Client: The target is an OmpA-like domain-containing protein from a Bordetella species.

Target sequence: MRWALSLACAGLLLAGCQTVQKGLTPAQIAVLQEEGFKQTDEGWELGLSDKVLFDFDAYAVKPEARENIQRLTRNLLRVGLDRMRLDGHTDNVGAADYNRQLSLRRAQAVADVVTGAGVPAANVAVRGLGATRPVTDNGTTEGRAENRRVAIVIAAE

Starting minibinder: NLENLSPAEKDALQYHRKIIRSLKGAAEKGKLEEAANEFRHQSNALIAGEEDPKIKELYKKYFEEFKAEVKKLRAELQ

Predicted structure:
Amino acid sequence: MRWALSLACAGLLLAGCQTVQKGLTPAQIAVLQEEGFKQTDEGWELGLSDKVLFDFDAYAVKPEARENIQRLTRNLLRVGLDRMRLDGHTDNVGAADYNRQLSLRRAQAVADVVTGAGVPAANVAVRGLGATRPVTDNGTTEGRAENRRVAIVIAAE
Amino acid sequence: NLENLSPAEKDALQYHRKIIRSLKGAAEKGKLEEAANEFRHQSNALIAGEEDPKIKELYKKYFEEFKAEVKKLRAELQ
Repeated sequence: MRWALSLACAGLLLAGCQTVQKGLTPAQIAVLQEEGFKQTDEGWELGLSDKVLFDFDAYAVKPEARENIQRLTRNLLRVGLDRMRLDGHTDNVGAADYNRQLSLRRAQAVADVVTGAGVPAANVAVRGLGATRPVTDNGTTEGRAENRRVAIVIAAE
Repeated sequence: NLENLSPAEKDALQYHRKIIRSLKGAAEKGKLEEAANEFRHQSNALIAGEEDPKIKELYKKYFEEFKAEVKKLRAELQ
């Protein structure tokens, strides 16, 4: 019994750095994994690139991306995940305050799709983080494209 | 005509538009010279690091336009 519990906990703890599953059911975690969320120090995170979300220099979510976000949201709601944060990100080009405002506006556009799909507005937080949290090298075209994203964050709590 | 641009050309155009918008915003806040210096360094780094000759030339063209915009904004602040 103690040995079997240690193995199960060790497997989960290794995947999640000791705190990952507090407050989430196995069914919720399965849906997060199926939808491509990855564990981070802030919970579970899915990054959606601006190229997938928006037309060039636009702020409205593209029809195909809208449909995908609606499907993803319904799957989260089906397992009781009805609270999330949208974090907008940019590459490192331009002024910091401009990038913060751009990322906020784009994250809000995704949040509007999420609330339109049934998540209560009071349960959705939105942040514009600008260029402060890159995931790849800003020195390449491909890296800048990956940094331009909106992340959906599901807290473990 | 955006449909005729490669992904790298679109990235370069998006870079240029963001730099110009940021520069104008900085000028409105009395920070034109600080921003111009910072964005000159960003542009030079992109030009130096770009290996595709077509895209490097596009960044050089945009850098000339950037320098012209700085000159224009300086004149407007007199």

Consultant: Every structure and outcome here is a computed prediction, not a measurement.

Client: The first trial makes P7D and Y15S in the binder's first helix. Pro7 has no steady contact, and Tyr15 rests on target Val93. Do they affect binding at all?

Consultant: Yes, they are predicted to strengthen it, and the variant becomes the running best. Asp7 forms a salt bridge with target Lys51, while Ser15 only grazes Val93. Binder Arg21 gains a hydrogen bond to target Tyr98, and binder Leu46 settles against target Val93 and Arg144. Neither substitution can be credited alone.

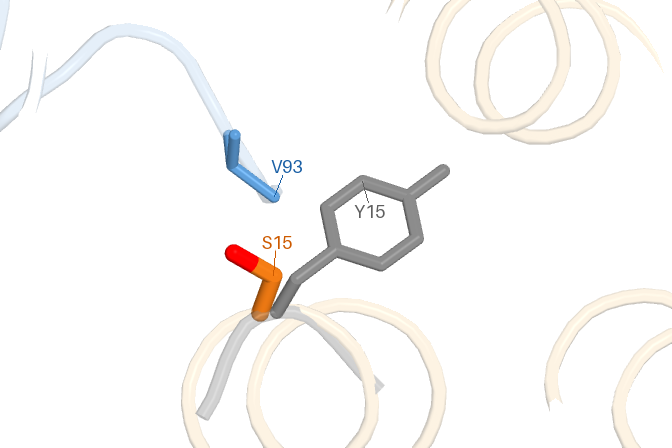
Y15S beside target Val93, with the old side chain gray, the new one orange and the target blue. Each close-up shows one of several predicted models, with close polar atoms joined by dashes; the text follows the consensus of the predictions, so the two can differ.

Client: Binder Arg17 pairs with target Asp57, Ile19 packs against target Val93, and third-helix Tyr59 hydrogen-bonds to target Arg144. Would R17K, I19W and Y59I hurt the grip?

Consultant: Yes, predicted binding falls sharply, with no reliable pose. Tryptophan may crowd Val93, but any of the three could be responsible.

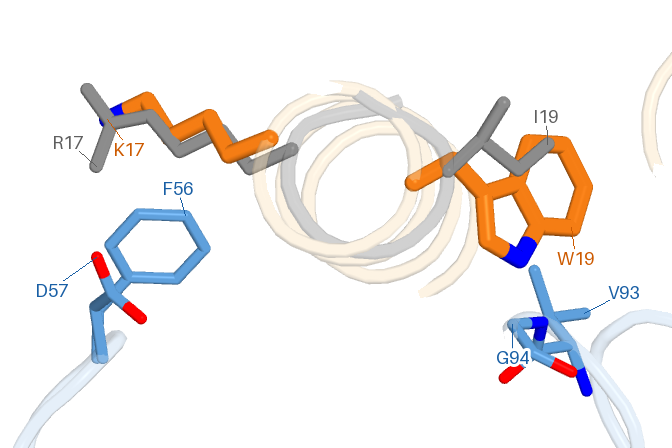
R17K and I19W, overlaid on the earlier pose, near target Phe56, Asp57, Val93 and Gly94.

Client: Would Y59F alone, removing the hydroxyl that bonds to target Arg144, improve our hit?

Consultant: No, it is a large predicted setback, and the binder's placement becomes uncertain. The ring remains, which suggests that this position benefits from a polar group.

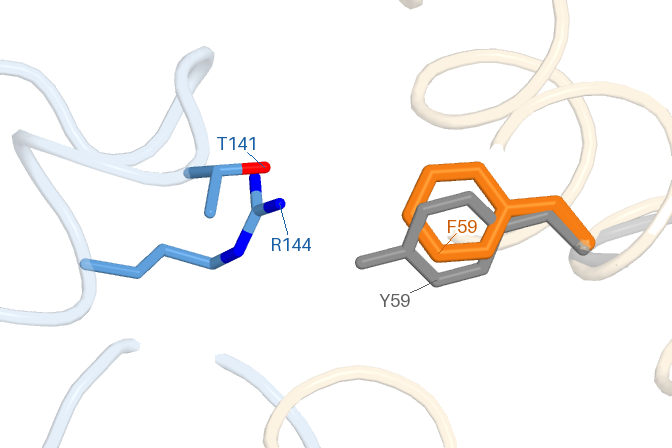
Y59F, overlaid on the earlier pose, near target Thr141 and Arg144.

Client: First-helix Asp11 touches target Thr141 and pairs with Arg148. Would D11E strengthen the grip?

Consultant: No, the modelled grip is far weaker, with no convincing pose. The charge is unchanged, so glutamate's extra length probably misplaces the carboxylate.

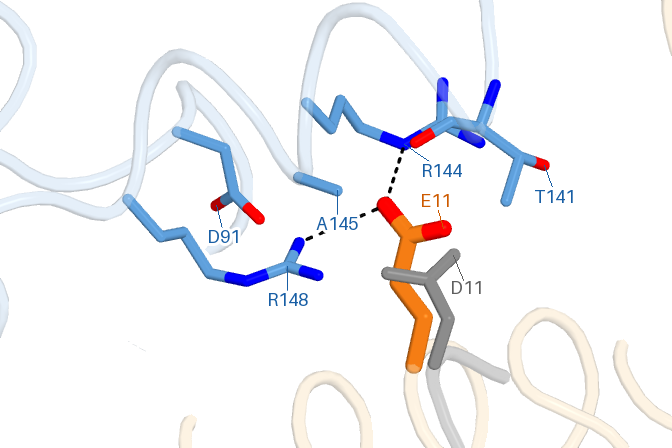
D11E near target Thr141, Arg144 and Arg148.

Client: R17Y replaces the first-helix arginine that pairs with target Asp57. If built, would it beat the running best?

Consultant: Most likely, yes, by the prediction, and it carries forward. Tyr17 gives up the salt bridge and lies against target Phe56. Covering that aromatic loop residue seems worth more than the charge pair, perhaps because binder Arg21 also serves Asp57.

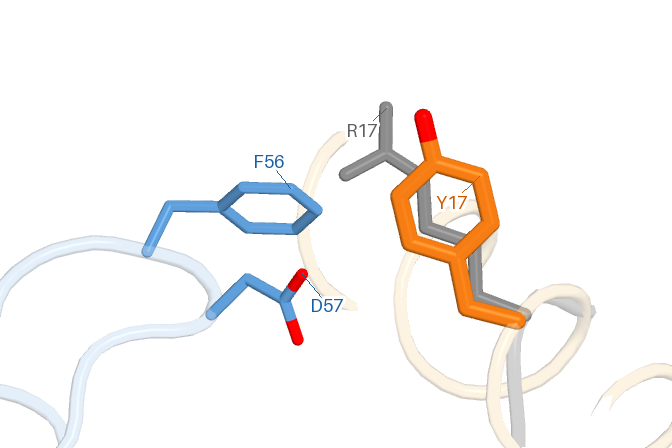
R17Y beside target Phe56 and Asp57.

Client: Binder Asp7 has its salt bridge to target Lys51. Does D7T do anything to binding?

Consultant: Yes, it greatly weakens predicted binding, leaving no dependable pose. Threonine cannot form that bridge, but its branched side chain may also suit the start of this helix poorly.

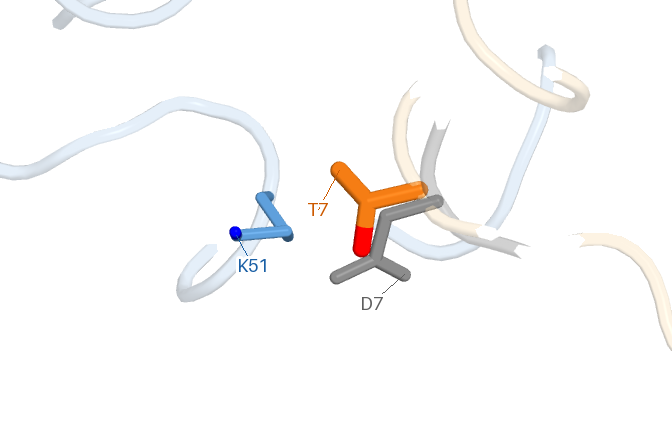
D7T, overlaid on the earlier pose, near target Lys51.

Client: Would I19V, trimming the first-helix isoleucine that rests on target Val93, hurt the grip?

Consultant: Yes, it is expected to weaken binding greatly. Val19 hardly reaches Val93, and binder Glu50 loses a hydrogen bond to target Thr141. Hydrophobic packing needs close contact, and valine appears too short.

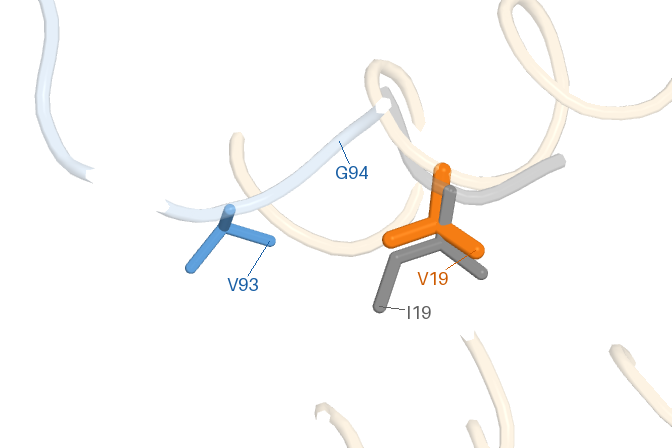
I19V beside target Val93 and Gly94.

Client: Binder Lys10 lies against target Phe56, and second-helix Leu46 against target Val93 and Arg144. Would swapping in K10T and L46H improve our hit?

Consultant: No, the model shows a major setback and cannot place the binder reliably. Threonine lacks lysine's long carbon chain, and histidine is more polar than leucine, so either could spoil the packing.

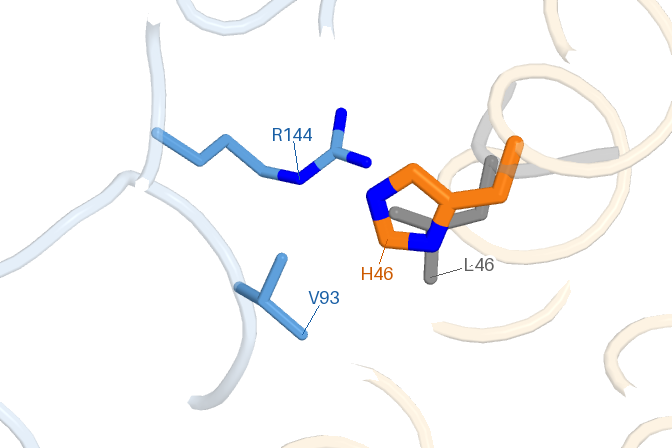
L46H, overlaid on the earlier pose, near target Val93 and Arg144.

Client: Binder Gln14 touches target Phe56, and second-helix Gln42 hydrogen-bonds to the backbone of target Gly94. Would Q14N with Q42G strengthen the grip?

Consultant: No, the predicted grip is much weaker, with no trustworthy pose. Asparagine shortens the reach, while glycine removes the bonding side chain and may loosen the helix. Their effects can't be separated.

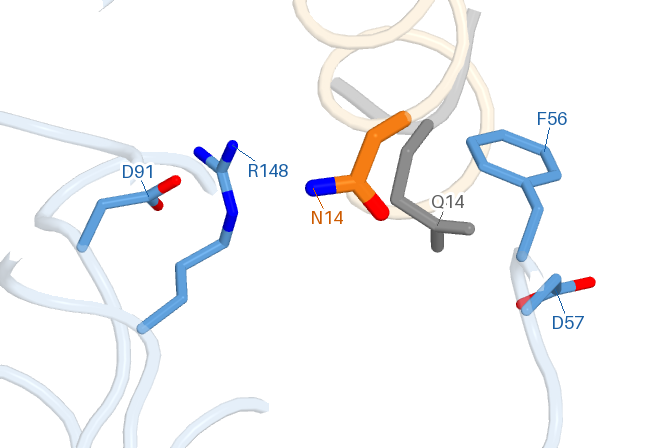
Q14N near target Phe56, Asp57, Asp91 and Arg148.

Client: Q42E alone alters that same partner of target Gly94. Would it beat the running best?

Consultant: Probably not; it is predicted to fall far short, without a settled pose. Glutamate is about glutamine's size but cannot normally donate a hydrogen bond, which may be what the target backbone needs.

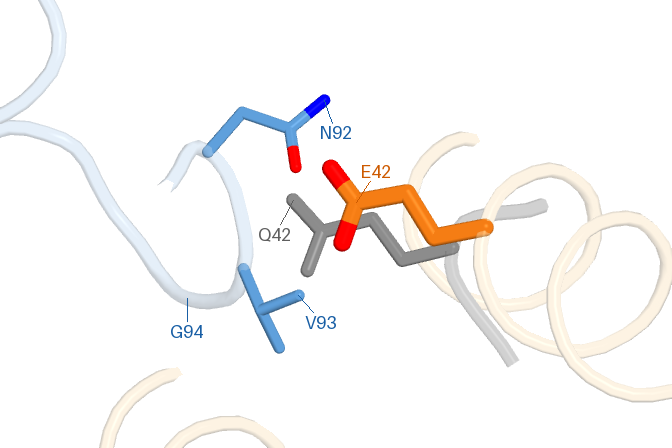
Q42E near target Asn92, Val93 and Gly94.

Client: Binder Leu2, in the opening loop, and Gln14 both touch target Phe56, while Ile19 meets target Val93. Do L2N, Q14E and I19A change binding?

Consultant: Yes, computed binding drops steeply, and no clear pose emerges. Alanine is shorter still than the valine tried at 19, though added polarity and charge around Phe56 could also contribute.

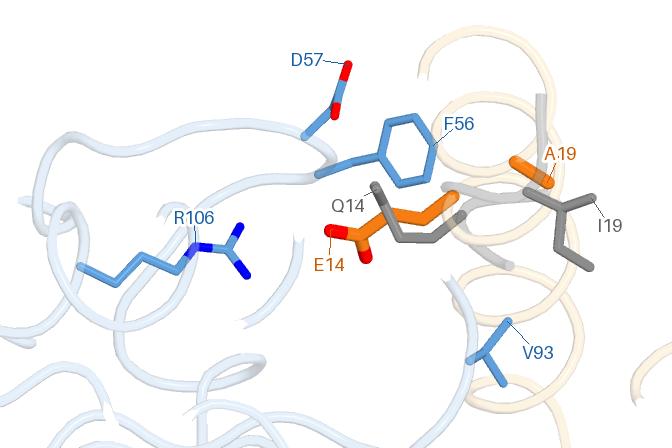
Q14E and I19A, overlaid on the earlier pose, near target Phe56, Asp57 and Val93.

Client: In the first helix, Ser15 grazes target Val93. Lys18 pairs with target Asp91, hydrogen-bonds to Asn99 and the Val93 backbone, and packs against Val93 and Tyr98. Binder Arg21 holds target Asp57 and Tyr98. Would S15R, K18D and R21Q hurt?

Consultant: Yes, severely in the prediction, which finds no credible pose. Asp18 would bring a negative charge toward Asp91, and Gln21 cannot form a salt bridge. Both are plausible causes, but neither is isolated.

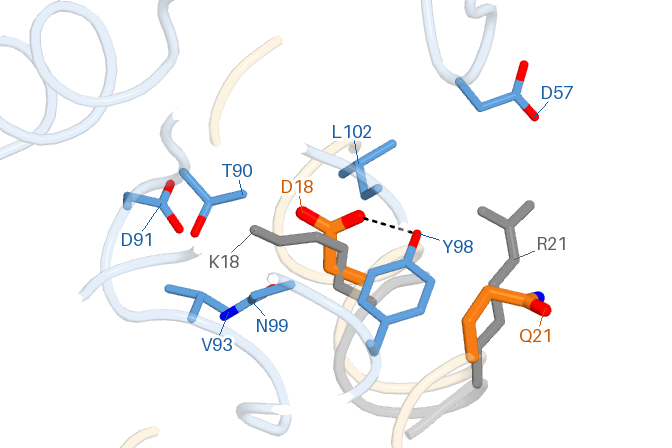
K18D and R21Q near target Asp57, Asp91, Tyr98 and Asn99.

Client: Binder Tyr59 still hydrogen-bonds to target Arg144. Would swapping in Y59R improve our hit?

Consultant: Yes, it is a predicted improvement and the new running best. Yet Arg59 sits near the like-charged Arg144, and binder Glu50 loses its hydrogen bond to target Thr141. The contacts don't explain the gain. Given Y59F, polarity may matter more here than tyrosine's particular bond.

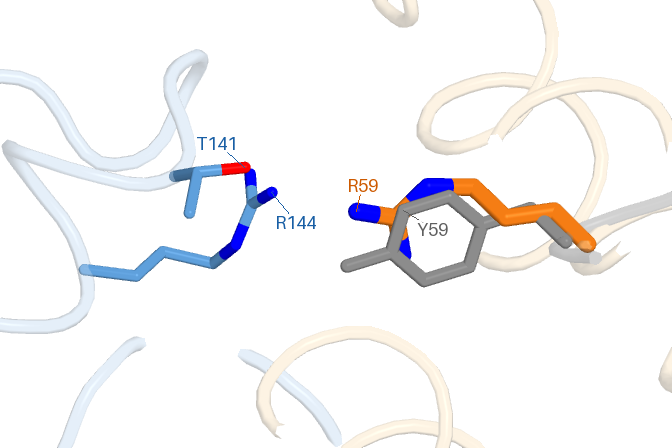
Y59R near target Thr141 and Arg144.

Client: Binder Asp7 pairs with target Lys51, Ser15 skims target Val93, and third-helix Glu57 has no steady contact. Would D7P, S15D and E57Q strengthen the grip?

Consultant: Yes, modelled binding strengthens, and all three carry forward. Pro7 and Gln57 make no lasting contact, while Asp15 packs against Val93 despite the nearby negative charge of target Asp91. Binder Gln14 now touches target Asp57, hydrogen-bonding to its side chain and backbone. Binder Asp11 loses contact with target Thr141 and Arg144, but also escapes Asp91's like charge.

No single substitution earns the credit. The Lys51 bridge looks dispensable, so its loss alone may not explain D7T.

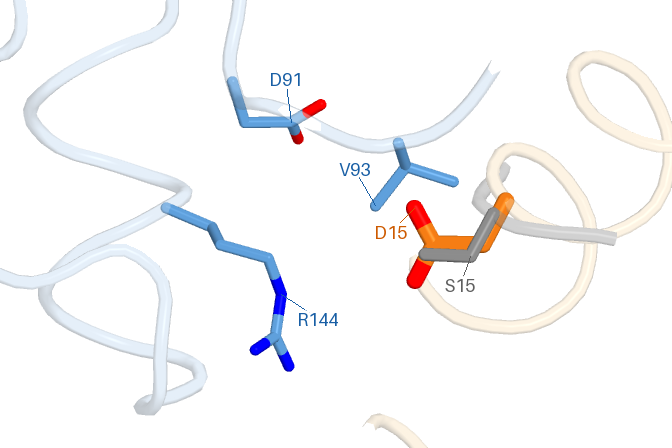
S15D near target Asp91, Val93 and Arg144.

Client: Binder Leu2 touches target Phe56, and Asp15 touches Val93. First-helix Ser22 fits against target Gly94 and Ala95, bonding to the latter's backbone. Would a variant with L2M, D15F and S22N beat the running best?

Consultant: Probably not; it is expected to fall far behind, and its pose is uncertain. Larger side chains at 15 or 22 may crowd the target loop, though Met2 can't be excluded.

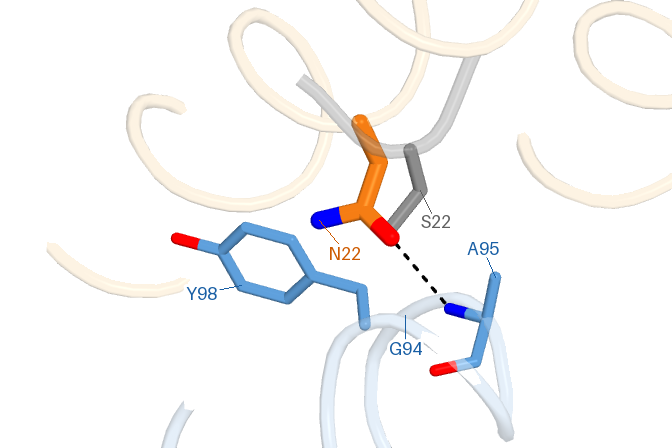
S22N near target Gly94, Ala95 and Tyr98.

Client: Binder Ile19 rests on target Val93, and Lys29, late in the first helix, pairs with target Asp97. Do I19L and K29R do anything?

Consultant: Not really; the pair is predicted to be neutral, so the running best stays. Leu19 and Arg29 keep those contacts, probably because one preserves hydrophobic bulk and the other positive charge.

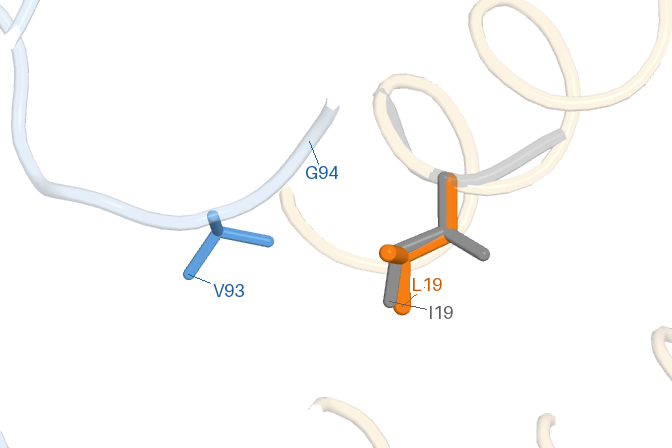
I19L beside target Val93 and Gly94.

Client: Binder Asp11 pairs with target Arg148, Gln14 engages target Phe56 and Asp57, and Gln42 bonds to target Gly94. Would D11W, Q14Y and Q42H hurt the grip?

Consultant: Yes, predicted binding is much weaker, with no reliable pose. Rigid rings replace well-placed polar groups and may not fit, though the blame can't be divided.

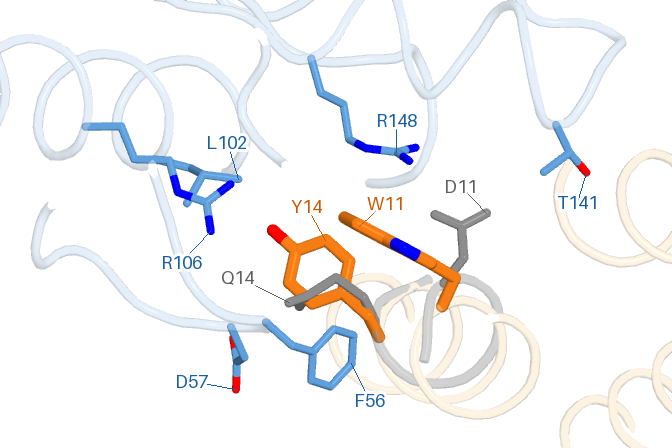
Q14Y and D11W near target Phe56, Asp57, Thr141 and Arg148.

Client: Which design is best overall?

Consultant: The one from the D7P, S15D and E57Q trial. It differs from the start by Y15D, R17Y, E57Q and Y59R, and is predicted to bind far better, with a confidently modelled interface.

Final sequence: NLENLSPAEKDALQDHYKIIRSLKGAAEKGKLEEAANEFRHQSNALIAGEEDPKIKQLRKKYFEEFKAEVKKLRAELQ

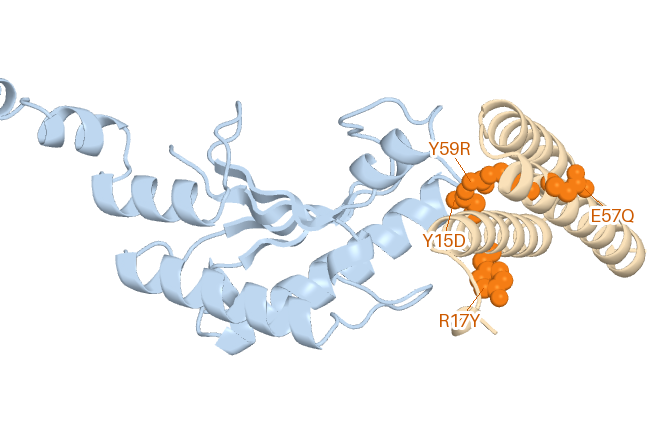
The final complex, with the target pale blue, the binder pale orange and side chains that differ from the start as orange spheres.

Client: What does this target want from a binder?

Consultant: The predictions favor covering two loop patches. Target Phe56 takes packing from binder Leu2, Lys10, Leu13, Gln14 and an aromatic Tyr17. Target Val93 takes binder Leu46 and an isoleucine or leucine at 19, with Asp15 tolerated alongside. Next to it, target Gly94 and Ala95 meet binder Phe39 and offer backbone hydrogen bonds to a small Ser22 and a neutral Gln42.

Around these patches, the favored designs place binder Lys18 against target Asp91, Arg21 against Asp57 and Tyr98, lysine or arginine at 29 against Asp97, and a short Asp11 against Arg148. Binder Gln14 also bonds to target Asp57, and position 59 does best with arginine, for unclear reasons.

The clearest substitutions to avoid, each tried alone, are threonine at 7, glutamate at 11 or 42, valine at 19 and phenylalanine at 59. Even conservative changes can carry a large predicted cost when they alter reach or hydrogen bonding.